Interviewer: What surface does this binder cover?

Designer: Two helices and a nearby loop of an archaeal ribosome-associated translation inhibitor, RaiA, where nonpolar side chains lie among charged ones. Every structure and outcome here is a computer prediction, not a laboratory measurement.

Interviewer: The target sequence is MADKDDILLGGNIQLAGFARIDGASMEVVRKVVGTFSQKVGRHGLFEGLKVTLKEVHKREKSELYEIHAHLFGKGHKFNASAMGRNLFMALDDALKRVEREAEHVLAKFK

The starting binder, our first parent sequence, is MDEEEEEFEEFEELIKYLSPKKRRAFKKLLRVMKRQYREARSKPGPTEEDKRQMRVMLRILKEFKEDVKEDLRREAEEEEQ

Co-folded model of the target and the binder:
């Protein structure tokens, strides 16, 4: 269920906390998330994804972003997070970590 | 000139073929990457984290570049009919 401030990208992808992110940055975010979902979808691992952004410190010389990724697939829920001053790096790191977590957990069922 | 700087220049030349929305996204991505690159070069040598971050950013940039190339290829095919 989506919050009023959530962004729905289609393909069962939801972004939360991105309302203050500029449009140019949002286009990059959409590309990164979309590419990720296609990748994991080819492996049969994708039923849905929610990505949440929190900004931790805005009054310093550099902003710090915290990204939480919630991947739903094969009847399971996987979670991971990452932080960084580069939004796109934090996003990519969180997505890679949640994929790795999913692979680790699902390897037990081989 | 570094391999990374050549990639930045190539992408800047592609910008004029983009829709306004994609152009702004490319410019934002390039600005973030150039800042990151300059910060890494301001040190005696780049750290392993600096190298990892540049590799990730270059991958994202290349993925965006492939979308642009695919769009241009598709447009060319439509014109041949």
């Amino acid at each position: 269920m989506a919050d009023k401030d959530d962004i729905l990208l289609g393909g069962n992808i939801q972004l939360a906390g991105f309302a203050r992110i500029d449009g140019a940055s949002m286009e990059v975010v959409r590309k990164v998330v979309g590419t990720f979902s296609q990748k994991v979808g080819r492996h049969g691992l994708f039923e849905g994804l929610k990505v949440t952004l929190k900004e931790v410190h805005k009054r310093e010389k550099s902003e710090l972003y915290e990204i939480h990724a919630h991947l739903f697939g094969k009847g399971h829920k996987f979670n991971a997070s990452a932080m960084g001053r580069n939004l796109f790096m934090a996003l990519d790191d969180a997505l890679k970590r949640v994929e790795r977590e999913a692979e680790h957990v699902l390897a037990k069922f081989k | 000139m570094d391999e990374e700087e050549e990639e930045f220049e190539e992408f800047e030349e592609l910008i004029k073929y983009l829709s306004p929305k994609k152009r702004r996204a490319f410019k934002k991505l390039l600005r973030v990457m150039k800042r990151q690159y300059r910060e890494a070069r301001s040190k005696p040598g780049p750290t392993e984290e600096d190298k990892r971050q540049m590799r990730v950013m270059l991958r994202i940039l290349k993925e965006f570049k492939e979308d642009v190339k695919e769009d241009l290829r598709r447009e060319a095919e439509e014109e041949e009919q």

Is binding enhanced by the binder swap V56K?

Designer: No, it is predicted to diminish. V56, on the binder's third helix, rests against target M89 and D92, while the mutant has no reliable docking position. Lysine is probably too long or too charged for that spot.

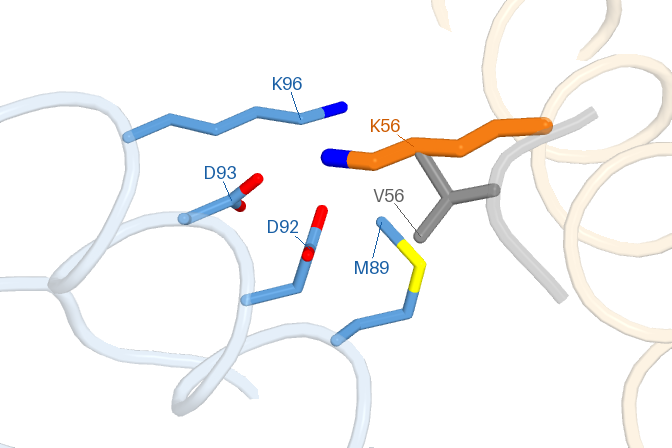
V56K near target M89, D92, D93 and K96, with the old side chain gray, the new orange and the target blue. Dashes in these pictures mark polar contacts in a single prediction; the text follows the consensus of the predictions, so the two can differ.

Interviewer: Would Q53M bind more weakly than the parent sequence, or more strongly?

Designer: More weakly, the model suggests. Binder Q53 also lies against target M89. Methionine looks a reasonable partner, yet the docking becomes uncertain, and the contacts don't say why.

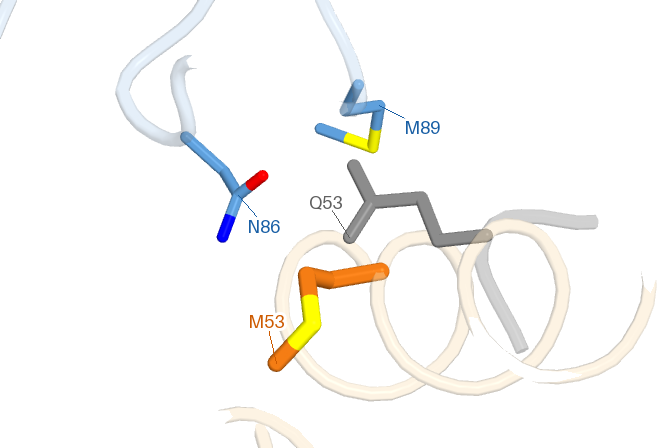
Q53M with target N86 and M89.

Interviewer: What happens with M57S/I60R?

Designer: Predicted binding gets much weaker. Binder M57 covers target F88 and M89, I60 meets target V32, and the mutant finds no convincing placement. Putting polar groups on this greasy patch is the likely cost, though either swap could be responsible.

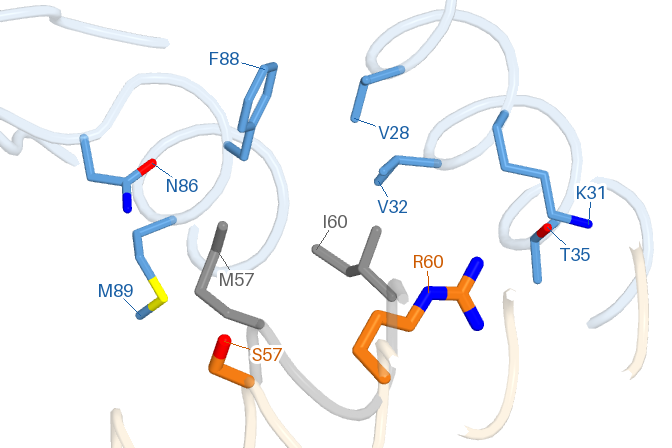
M57S/I60R with target V28, V32, F88 and M89.

Interviewer: Does R52K/E63D enhance binding?

Designer: No, computed binding declines. Binder position 52 trades its salt bridge to target D93 for contact with M89. E63 only grazes target K31 and T35, and the shorter aspartate makes no lasting contact. Either loss might matter.

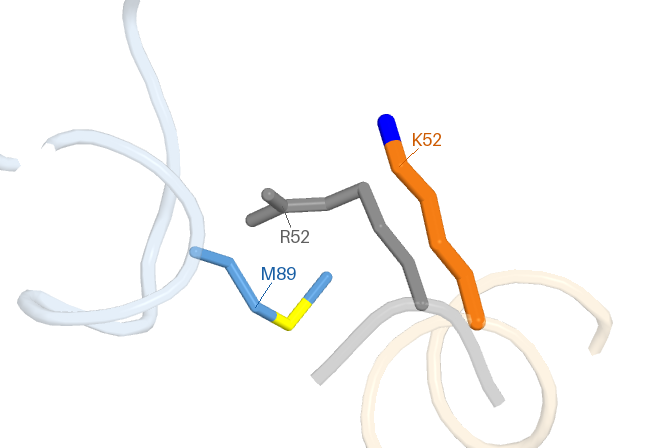
R52K with target M89.

Interviewer: Is Q53R weaker or stronger?

Designer: Weaker, by prediction. Arginine still touches target M89, but the binder's second helix changes its contacts: it gains some around target V28 and F88, while binder K21 and A25 leave target E27 and binder K28 loses its salt bridge to D22. That exchange doesn't clearly explain the drop.

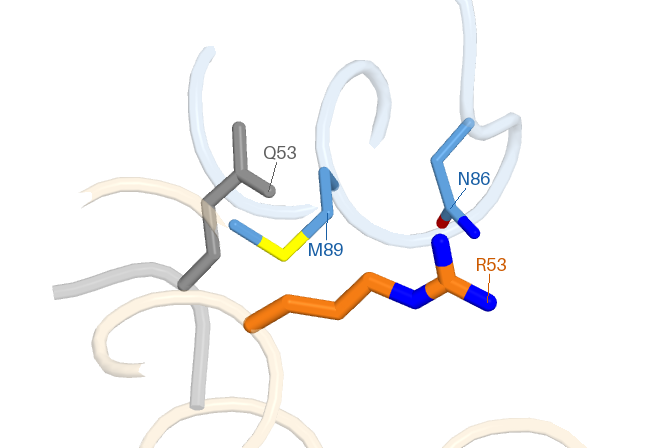
Q53R with target N86 and M89.

Interviewer: And if we go with R52K/E63M?

Designer: Modelled binding improves, and this becomes the parent sequence. Binder M63 lies across target K31, V32 and T35, while K52 touches M89 and keeps the D93 salt bridge. The second helix shifts much as with Q53R. Since R52K/E63D differs only at 63, methionine clearly beats aspartate there, presumably by covering nonpolar surface.

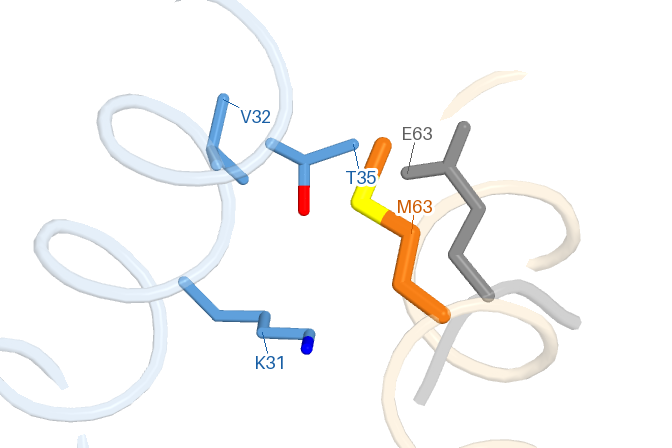
E63M with target K31, V32 and T35.

Interviewer: Is binding enhanced by R59Y/D67R?

Designer: No, the prediction is sharply diminished. Binder R59 pairs with target D92, and binder D67 with target K31. Both salt bridges vanish, with tyrosine merely brushing target T35. Arginine at 67 may be repelled by K31, but the swaps aren't separated.

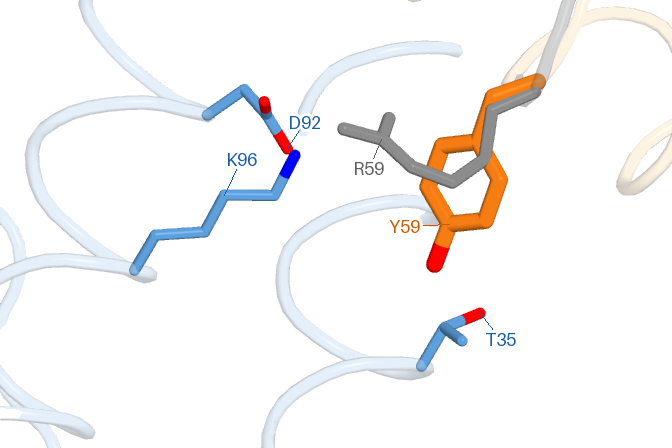
R59Y with target T35, D92 and K96.

Interviewer: Would E49D/F64Y be weaker or stronger?

Designer: Much weaker, as modelled. Binder position 49 hardly reaches target M89 either way. Tyrosine keeps F64's contacts with target V28 and K31 and adds a hydrogen bond to E27's backbone, but binder M63 loses target V32. The hydroxyl might disturb the packing, though E49D could contribute.

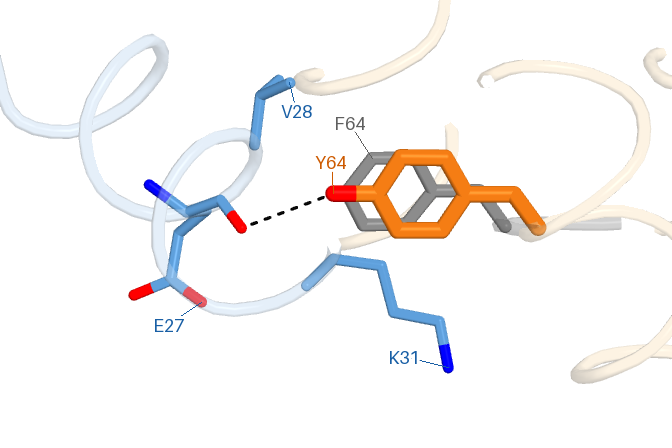
F64Y with target E27, V28 and K31.

Interviewer: What does Q36N do to binding?

Designer: It improves in the prediction, so N36 joins the parent sequence. On the binder's second helix, both amides hydrogen-bond to target N86 and touch F88. The shorter one may seat the helix differently: binder V32 now reaches target A24 and binder Q53 reaches N86, although binder M33, M57 and M63 lose some packing.

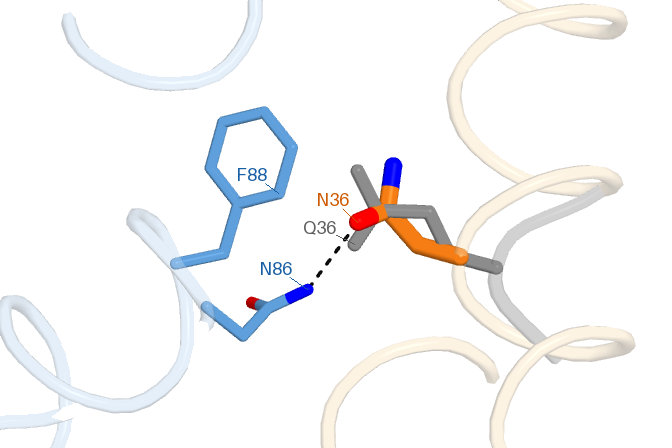
Q36N with target N86 and F88.

Interviewer: Does R59E enhance binding?

Designer: No, computed binding is essentially unaltered, and R59 stays. Arginine pairs with target D92 but sits near the positive K96; glutamate pairs with K96 but sits near the negative D92. Attraction and repulsion plausibly offset each other both ways.

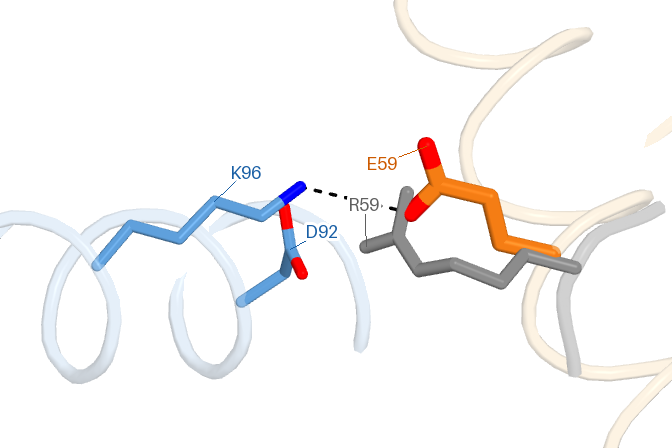
R59E with target D92 and K96.

Interviewer: Is Q53I/R59H weaker or stronger?

Designer: Probably neither; the predictions are roughly equal, so the parent sequence stands. Isoleucine keeps Q53's contacts with target N86 and M89. Histidine gives up the D92 salt bridge, while binder E49 gains one with target R85, which may compensate.

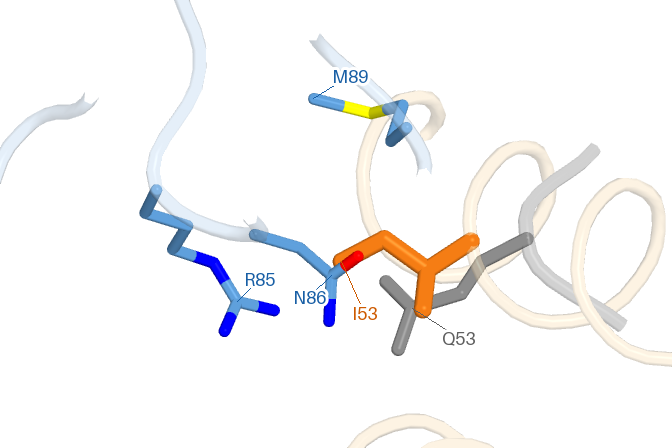
Q53I with target R85, N86 and M89.

Interviewer: What happens with E4D/V32L?

Designer: Predicted binding improves, and both swaps carry forward. Binder position 4, on the first helix, stays off the target. Leucine at 32 keeps valine's contacts with target A24 and F88 and adds S25, while binder M33 settles onto V28 and F88. Better filling is a plausible cause, though V32L isn't tested alone.

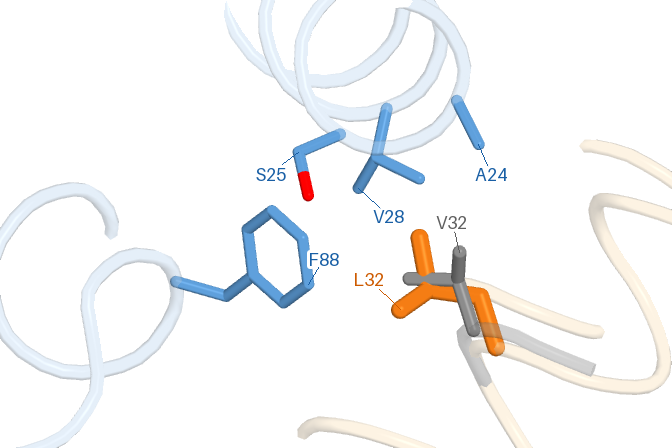
V32L with target A24, S25, V28 and F88.

Interviewer: Is binding enhanced by L29R/M33R?

Designer: No, it is expected to fall steeply. Binder L29 touches target A24; arginine there instead hydrogen-bonds to S25 and meets N86 and F88. R33 abandons V28 and F88, binder L32 loses packing, and N36 loses its hydrogen bond. Together, the charges seem to dislodge the helix.

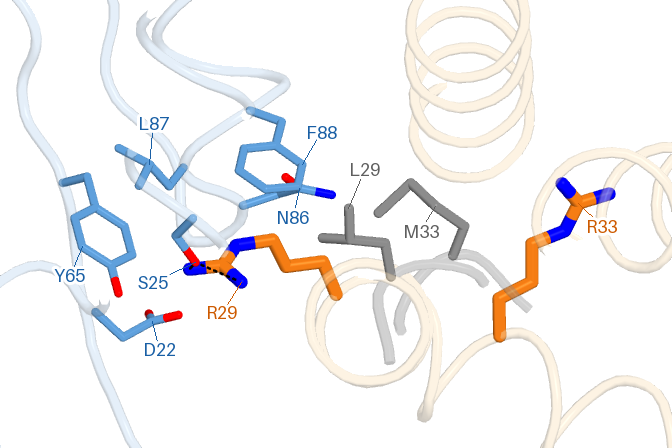
L29R/M33R with target S25, N86 and F88.

Interviewer: Would P44G be weaker or stronger?

Designer: Weaker, in the model. Neither residue contacts the target from this binder loop, yet binder L32 loses target A24 and S25, and M33 loses V28, while binder K28 regains polar contacts. Glycine may loosen the link between the helices, but that is conjecture.

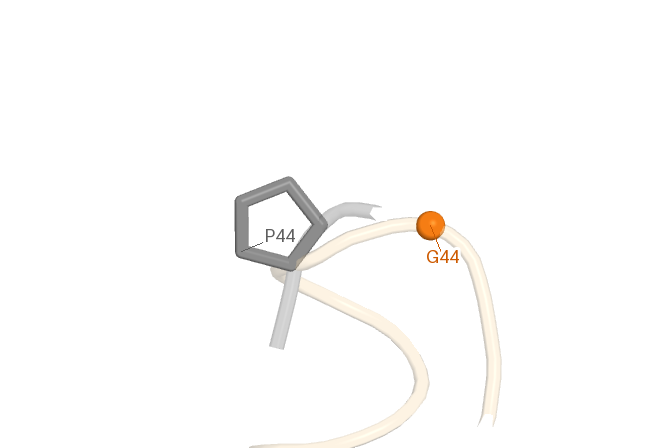
P44G, with no target residue close enough to draw.

Interviewer: And if we go with K16G/P46K?

Designer: Nothing really; predicted binding is roughly unchanged, and neither swap is kept. These positions, in the binder's first helix and loop, make no stable target contact before or after.

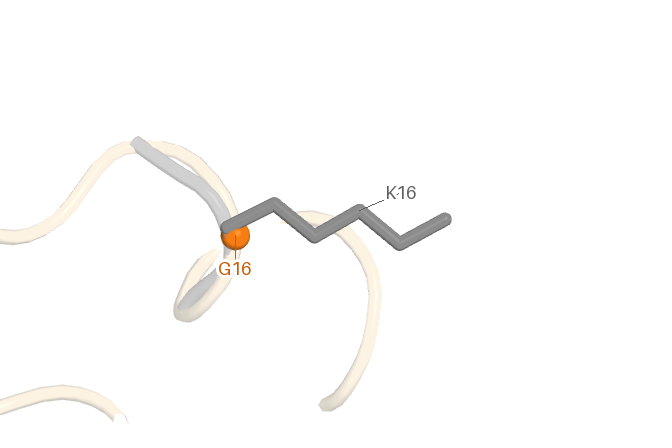
K16G, with no target residue near enough to show.

Interviewer: Does L32G enhance binding?

Designer: No, modelled binding is greatly diminished. Glycine removes the side chain covering target A24, S25 and F88, and no dependable docking remains. It probably leaves a cavity and may also destabilize the helix.

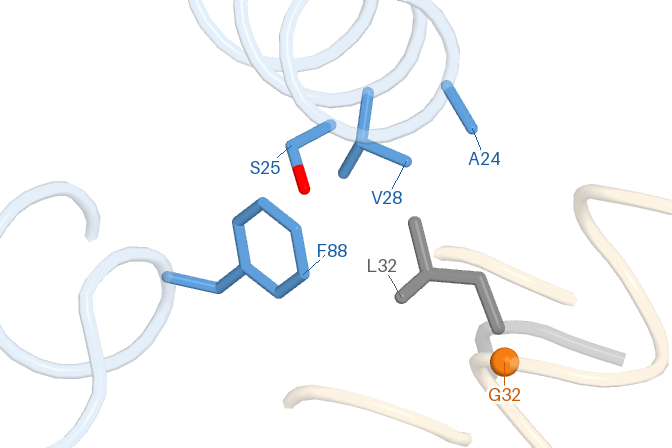
L32G with target A24, S25, V28 and F88.

Interviewer: Is L29E/M63E weaker or stronger?

Designer: Weaker, the prediction says. Binder position 29 leaves target A24 and lands beside the like-charged E27. Glutamate at 63 keeps target K31 and T35 but loses V32. Repulsion and lost nonpolar cover could both contribute.

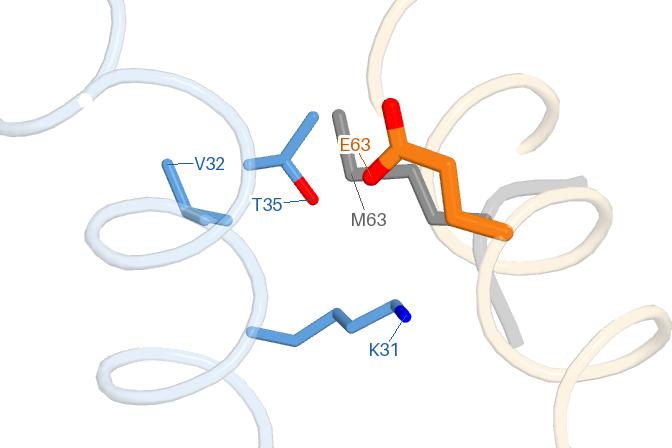
M63E with target K31, V32 and T35.

Interviewer: Which design comes out best overall?

Designer: The one carrying E4D/V32L/Q36N/R52K/E63M, with a confidently modelled interface and far better predicted binding than the start. Its sequence is MDEDEEEFEEFEELIKYLSPKKRRAFKKLLRLMKRNYREARSKPGPTEEDKKQMRVMLRILKMFKEDVKEDLRREAEEEEQ

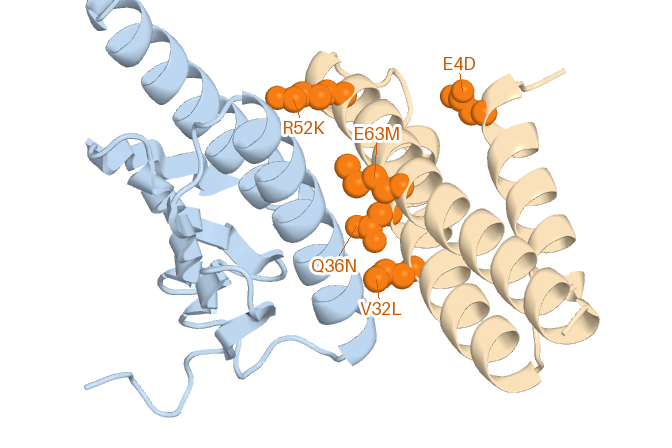
The final complex, with the target pale blue, the binder pale orange and side chains that differ from the start as orange spheres.

Interviewer: So what does this target want from a binder?

Designer: The predictions favor nonpolar cover over target A24, V28, V32, F88 and M89. The binder's second helix supplies L29, L32 and M33, and its third supplies V56, M57, I60, M63 and F64. Around them, the favored design has a short amide at 36 for target N86, a positive residue at 52 for D93, and an acid at 67 for K31. Binder position 59 accepts either charge.

They also favor keeping the loop's P44, and Q53 over methionine or arginine. Avoid putting charges into the nonpolar patch or stripping the side chain from binder position 32, and don't assume an added hydrogen bond makes up for lost packing.